Designing a minibinder against a DUF6508 domain-containing protein from Actinomycetes

Target sequence: MDAIPLIAAGIELLESGYVVEWTPSRETASGTITMPYPRYDSRLLEALSSASQLVGTDFDYVSHVDEVAGLNVKEMSRANLSTFLTWVQRSERFCDGAIDGFVQDGRVLQALRRAIELGSNAGARPMS

Starting binder sequence: EVRVRLERYGDYYVLRLRAPRGFLQARFREDPDEDEVPATFYLGGLRIRVPMPRELDRDSILRLLDRVEEALERIDDDDPDARFHFDKVRRALQ

This is the structural model for those sequences.
Amino acid sequence: MDAIPLIAAGIELLESGYVVEWTPSRETASGTITMPYPRYDSRLLEALSSASQLVGTDFDYVSHVDEVAGLNVKEMSRANLSTFLTWVQRSERFCDGAIDGFVQDGRVLQALRRAIELGSNAGARPMS
Amino acid sequence: EVRVRLERYGDYYVLRLRAPRGFLQARFREDPDEDEVPATFYLGGLRIRVPMPRELDRDSILRLLDRVEEALERIDDDDPDARFHFDKVRRALQ
């Protein structure tokens, strides 16, 4: 499936007031306790993945996060956005719910919208 | 500014540290018979186990992170993502 429709579906999800669901803690039959973790809607995860597919992945994002962390997401370049999206998605590996934090502060929605803008203009000539 | 959250689930705790640019999470099990319990920090693919004191205040968390840093420095397989997240959280907490 093309990336833009998938990104758009994620945007629609977020605009509808999507709230990330967290599983409850529960005791298993063996007596162990399962910890809460976020259950992200597949449309959100697919939109993030598709946005990275469209604008690129920054495999060296740790060198660039300081540059992008304070930028207005709505005005990011393709390179900045690739760093930002990589940072958002990779952060979940270090703390359950890191993506949820970026959802709640509105930057995921802004990034998905920006990815469509940049991807829709892929044939446009860069400014000199 | 670091957002520190400690969540309890039975005898288990999850410590979440969220800084503006980096994120850390640890898990540990309460043991009333021990002064320190092992805490496991999950740093991408790395698991770092360090002793953790019973009381968690800012100073004890900073000392805990000192132990994690010492463990990270002994690892040959340098994971720049893990070091980045750790450094950003530690610096913001200081």

Every structure and binding effect described here was computed, and however believable, none was measured.

1. The first candidate was Y12H+D87R. On the binder's second strand, Y12 lay against target I33 and M35, while D87, in the second helix, had no lasting target contact. The candidate ranked better and became the working design. H12 kept the same partners, R87 stayed free, and binder R21 and R27 gained contact with target D66 and M35, respectively. These small shifts did not reveal which mutation helped.

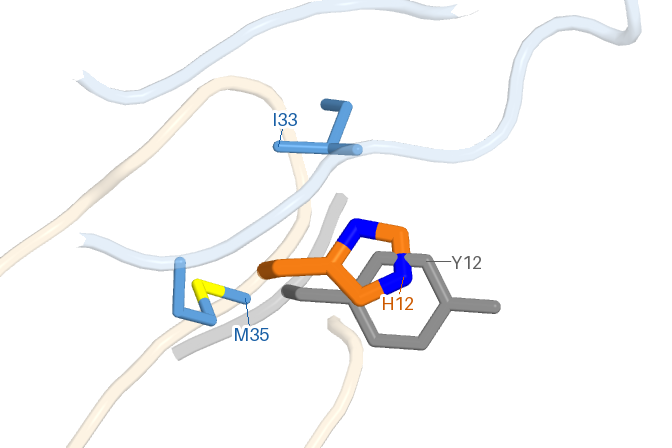
Y12H beside target I33 and M35, with the old side chain gray, the new one orange and target residues blue. The close-ups each come from a single predicted structure, whose polar contacts are dashed; the text goes by what most predictions agree on, which may be fewer bonds.

2. L24H+Y42V changed the third and fourth strands, where L24 grazed target F94 and C95, and Y42 grazed target R93 and F94. This candidate ranked far worse, with no reliable bound structure. Such light contacts hardly explained the loss, though either residue may have supported the binder's own sheet.

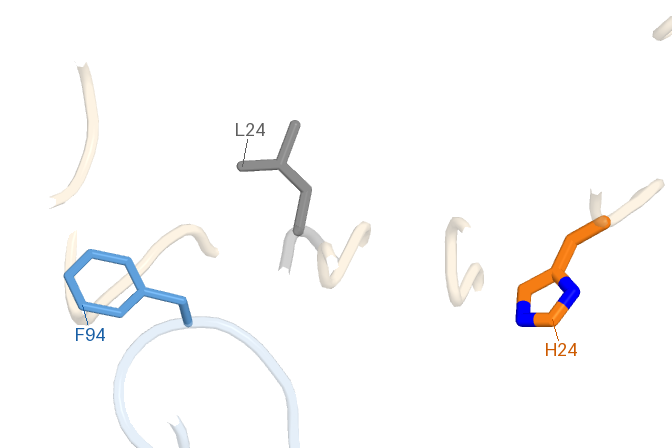
L24H near target F94, overlaid on the working design's pose.

3. R16L replaced a second-strand arginine that rested on target W22 and C95. The binder was predicted to bind far more weakly and could not be placed with confidence. Leucine probably lacked the reach to cover both residues, as well as the positive charge that suits a tryptophan ring.

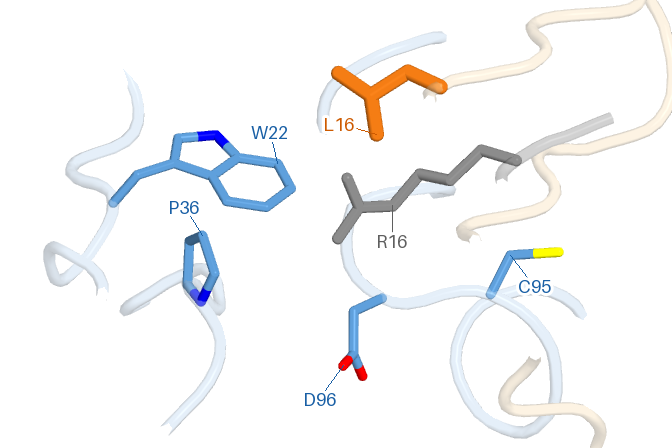
R16L with target W22, P36, C95 and D96.

4. Next came H12V+Q25N. H12 touched target I33 and M35. Q25, on the third strand, paired its backbone with target F94, lay against C95 and D96, and hydrogen-bonded to both the backbone and side chain of D96. The pair ranked far lower and gave no dependable complex. Asparagine, a carbon shorter, may have fallen short of D96, but H12V could also have been responsible.

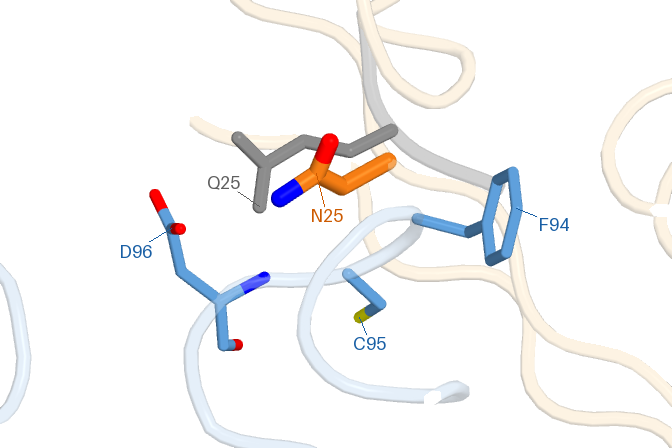
Q25N with target F94, C95 and D96.

5. F23M altered the third-strand residue nestled among target S91, C95, A98 and F102. The mutation was predicted to be strongly deleterious, and the binding mode became uncertain. Although also hydrophobic, flexible methionine probably filled this pocket less well than a flat, rigid ring.

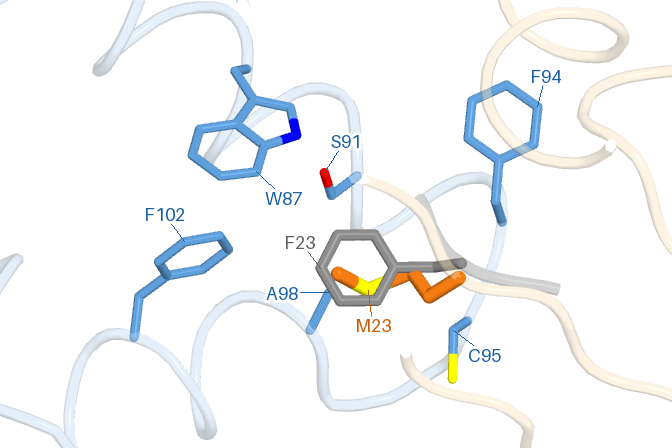
F23M amid target W87, S91, F94, C95, A98 and F102.

6. In Y9F+R16N, the first-strand tyrosine had covered target S25, M35 and P36, and the arginine target W22 and C95. The candidate ranked far worse. F9 retained its partners, but N16 reached only C95. Binder V14 also lost target M35, and binder Q25 lost its hydrogen bonds to target D96. Together with R16L, this pointed toward position 16 as the likelier cause, without clearing Y9F.

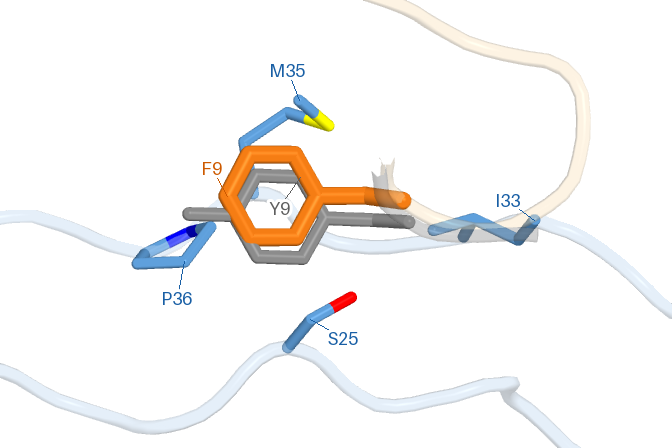
Y9F with target S25, I33, M35 and P36.

7. R18S+H85E came next. Second-strand R18 lay on target C95 and hydrogen-bonded to the D96 backbone, while H85, in the second helix, leaned on target S91 and F94. Predicted binding was far weaker, and no trustworthy arrangement emerged. Placing a carboxylate against F94 may have been costly, although the shortening at position 18 could not be assessed separately.

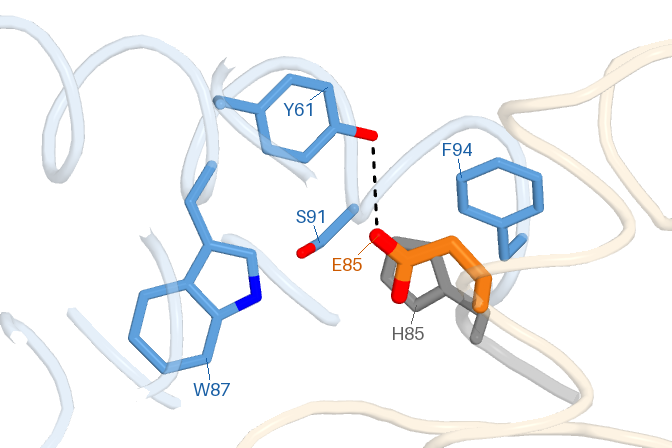
H85E with target Y61, W87, S91 and F94.

8. R18H+F23W changed the arginine beside target C95 and D96 and the ring among target S91, C95, A98 and F102. The candidate ranked far lower, its position on the target unresolved. Tryptophan may have been too bulky, which with F23M would suggest a pocket selective for shape, but R18H might have contributed.

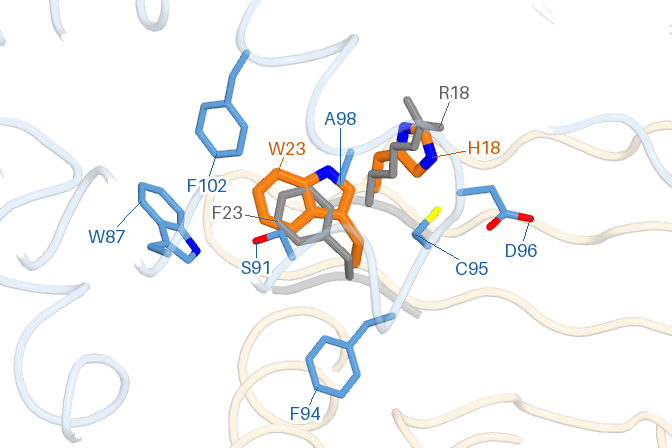
F23W+R18H with target W87, S91, F94, C95, D96, A98 and F102.

9. D81E+H85I lay within the second helix. D81 hydrogen-bonded to target Y61, formed a salt bridge with R90, and touched Y61, V62 and F94; H85 met target S91 and F94. The combination was predicted to be highly deleterious and yielded no credible complex. Both substitutions at 85 had now accompanied large losses, hinting that its ring mattered, though neither was tested alone.

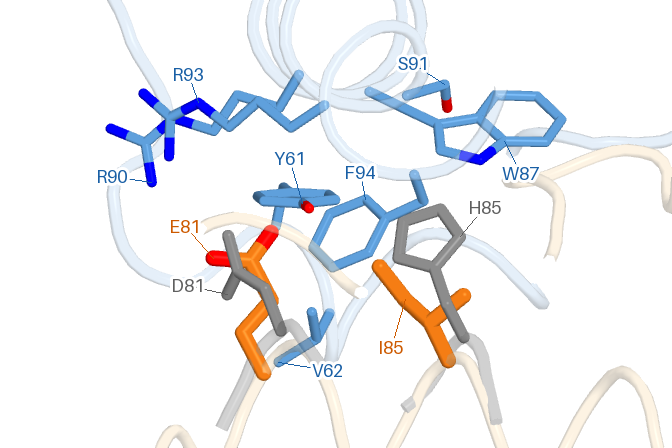
D81E+H85I overlaid on the working design's pose, with target Y61, V62, W87, R90, S91, R93 and F94.

10. A82Q enlarged a second-helix alanine that only brushed target F94. It ranked far worse, leaving the docking in doubt. Glutamine may have crowded F94 or disturbed the binder's own packing, since a light contact need not mean spare room.

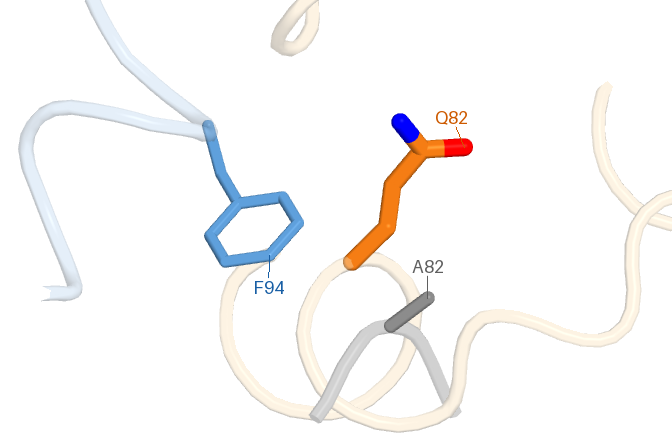
A82Q near target F94.

11. R16D reversed the charge of the residue lying on target W22 and C95. This candidate ranked lower, and the working design stood. D16 lost W22 and scarcely reached C95. Binder V14 lost target M35, and binder R18 and F23 left target C95, although R18 gained a hydrogen bond to the target G97 backbone and F23 met target W87. All replacements tried at 16 were shorter and lacked positive charge, so either property could have mattered. The contacts did not explain why aspartate cost less than leucine.

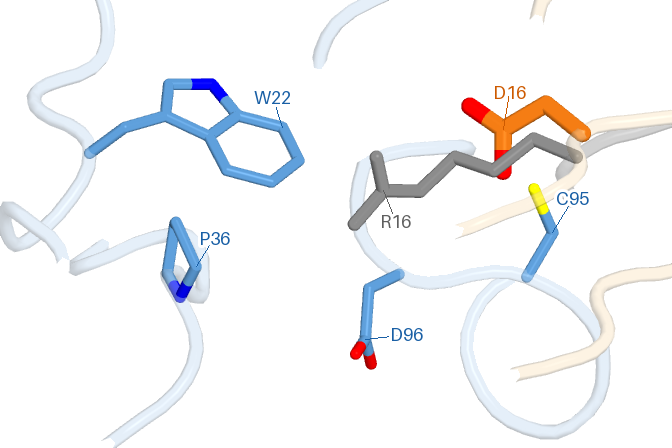
R16D with target W22, P36, C95 and D96.

12. D11Y changed a loop residue that skimmed target I33. The mutation was predicted to be neutral and was not kept. Y11 found no steady partner, suggesting that this position lay outside the useful interface.

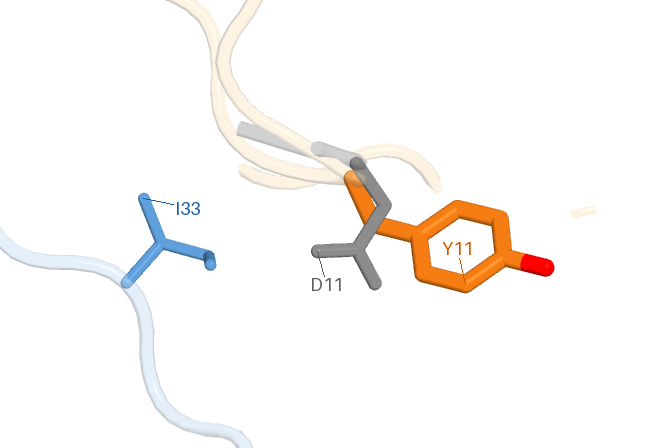
D11Y near target I33.

13. R21K+Y42K introduced lysines into a loop and the fourth strand. R21 touched target V65, D66 and A69, formed a salt bridge with D66, and hydrogen-bonded through its backbone to W87. Y42 only grazed target R93 and F94. The candidate was predicted to bind more tightly and became the working design. K21 preserved the arginine's contacts. K42 hydrogen-bonded to the target E92 backbone, lay against R93 and F94, and formed a salt bridge with D96, which binder R27 gave up. Target R93 also gained a backbone hydrogen bond with binder G44 and salt bridges with binder D79 and D81. The new network made Y42K the likelier contributor, although it was not isolated.

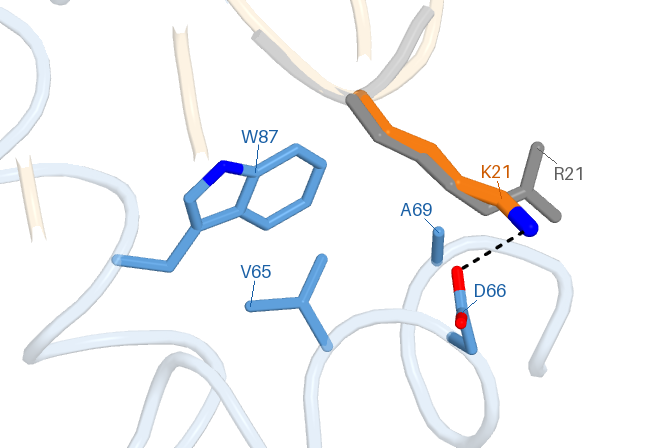
R21K with target V65, D66, A69 and W87.

14. V14F+G45Q changed a second-strand valine resting on target M35 and a loop glycine at the fringe of target R93. The candidate ranked about the same and was set aside. F14 added target P36, and binder R16 hydrogen-bonded to the P36 backbone. However, binder Y9 shifted from target M35 and P36 to R26 and I33, binder K42 lost its bond to target E92, and Q45 held no steady contact. Gains and losses appeared to cancel.

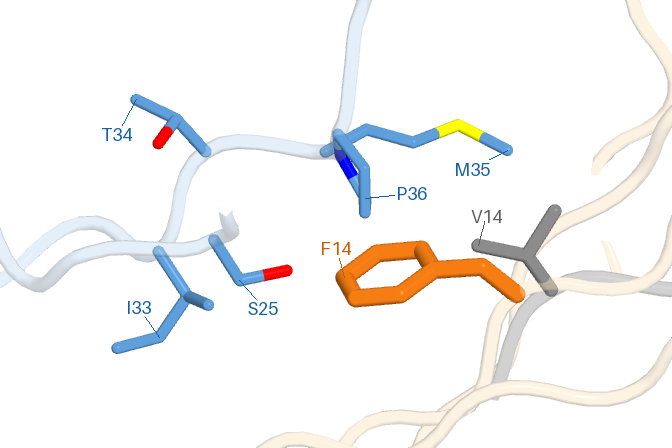
V14F with target S25, I33, T34, M35 and P36.

15. D81E was now tried alone. In the working design, D81 hydrogen-bonded to target Y61, touched Y61 and F94, and formed salt bridges with R90 and R93. The mutation was predicted to be beneficial and was carried forward. E81 kept the Y61, F94 and R90 interactions and reached V62, while binder H85 gained a hydrogen bond to target Y61. The salt bridges from binder 79 and 81 to target R93 disappeared, as did binder K42's contact with target F94. The longer acid probably fitted better around Y61 and V62. This cast suspicion on H85I in candidate 9, although the background had since changed.

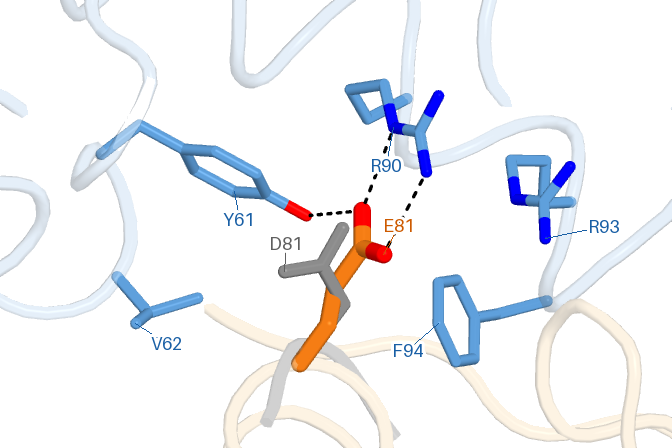
D81E with target Y61, V62, R90, R93 and F94.

16. R18E+K88E reversed two charges. R18 lay on target C95 and bonded to the D96 backbone, while second-helix K88 formed a salt bridge with target D66. The ranking was essentially unchanged, so the working design stayed. E18 kept only a glancing contact with C95, E88 sat near the like-charged D66, and binder K42 regained target F94. The lost interactions were perhaps exposed to solvent and worth little. This tolerance suggested that H85E and F23W, more than the changes at 18, had harmed candidates 7 and 8.

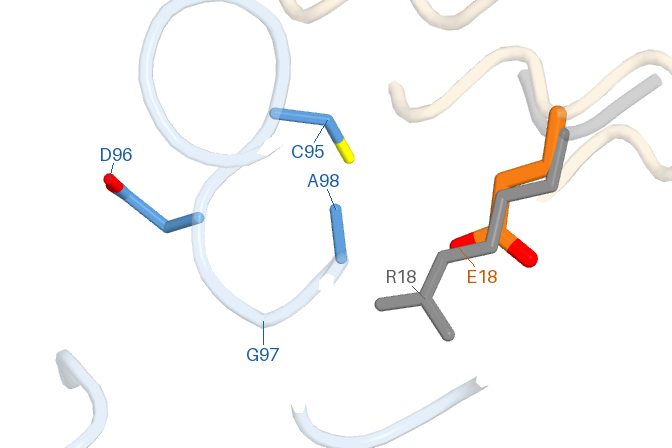
R18E with target C95, D96, G97 and A98.

The best design was candidate 15, carrying Y12H+R21K+Y42K+D81E+D87R. It ranked far better than the start, with a confidently predicted interface.

Final binder sequence: EVRVRLERYGDHYVLRLRAPKGFLQARFREDPDEDEVPATFKLGGLRIRVPMPRELDRDSILRLLDRVEEALERIDDDDPEARFHFRKVRRALQ

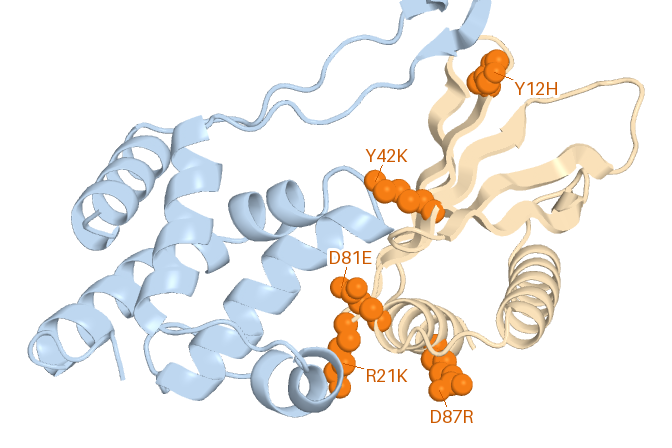
The final complex, with the target pale blue, the binder pale orange and side chains differing from the start as orange spheres.

The predictions favored a binder that enclosed the target's S91–D96 stretch. At its center, they favored phenylalanine at binder 23 for the pocket by target A98 and F102, arginine at 16 across target W22 and C95, and probably glutamine at 25 for target D96. The binder's helix did best with glutamate at 81 toward target Y61 and R90, small alanine at 82, and probably histidine at 85 against target F94. Lysines at 21 and 42, favored as a pair, met target D66 and D96, while binder Y9, H12 and V14 covered target M35.

The predictions argued against shortening binder 16, replacing the ring at 23 or enlarging 82 and, less certainly, against changing 24, 25 or 85. Added bulk at binder 11, 14 and 45 brought no computed gain, and the positive charges at 18 and 88 appeared dispensable when reversed together.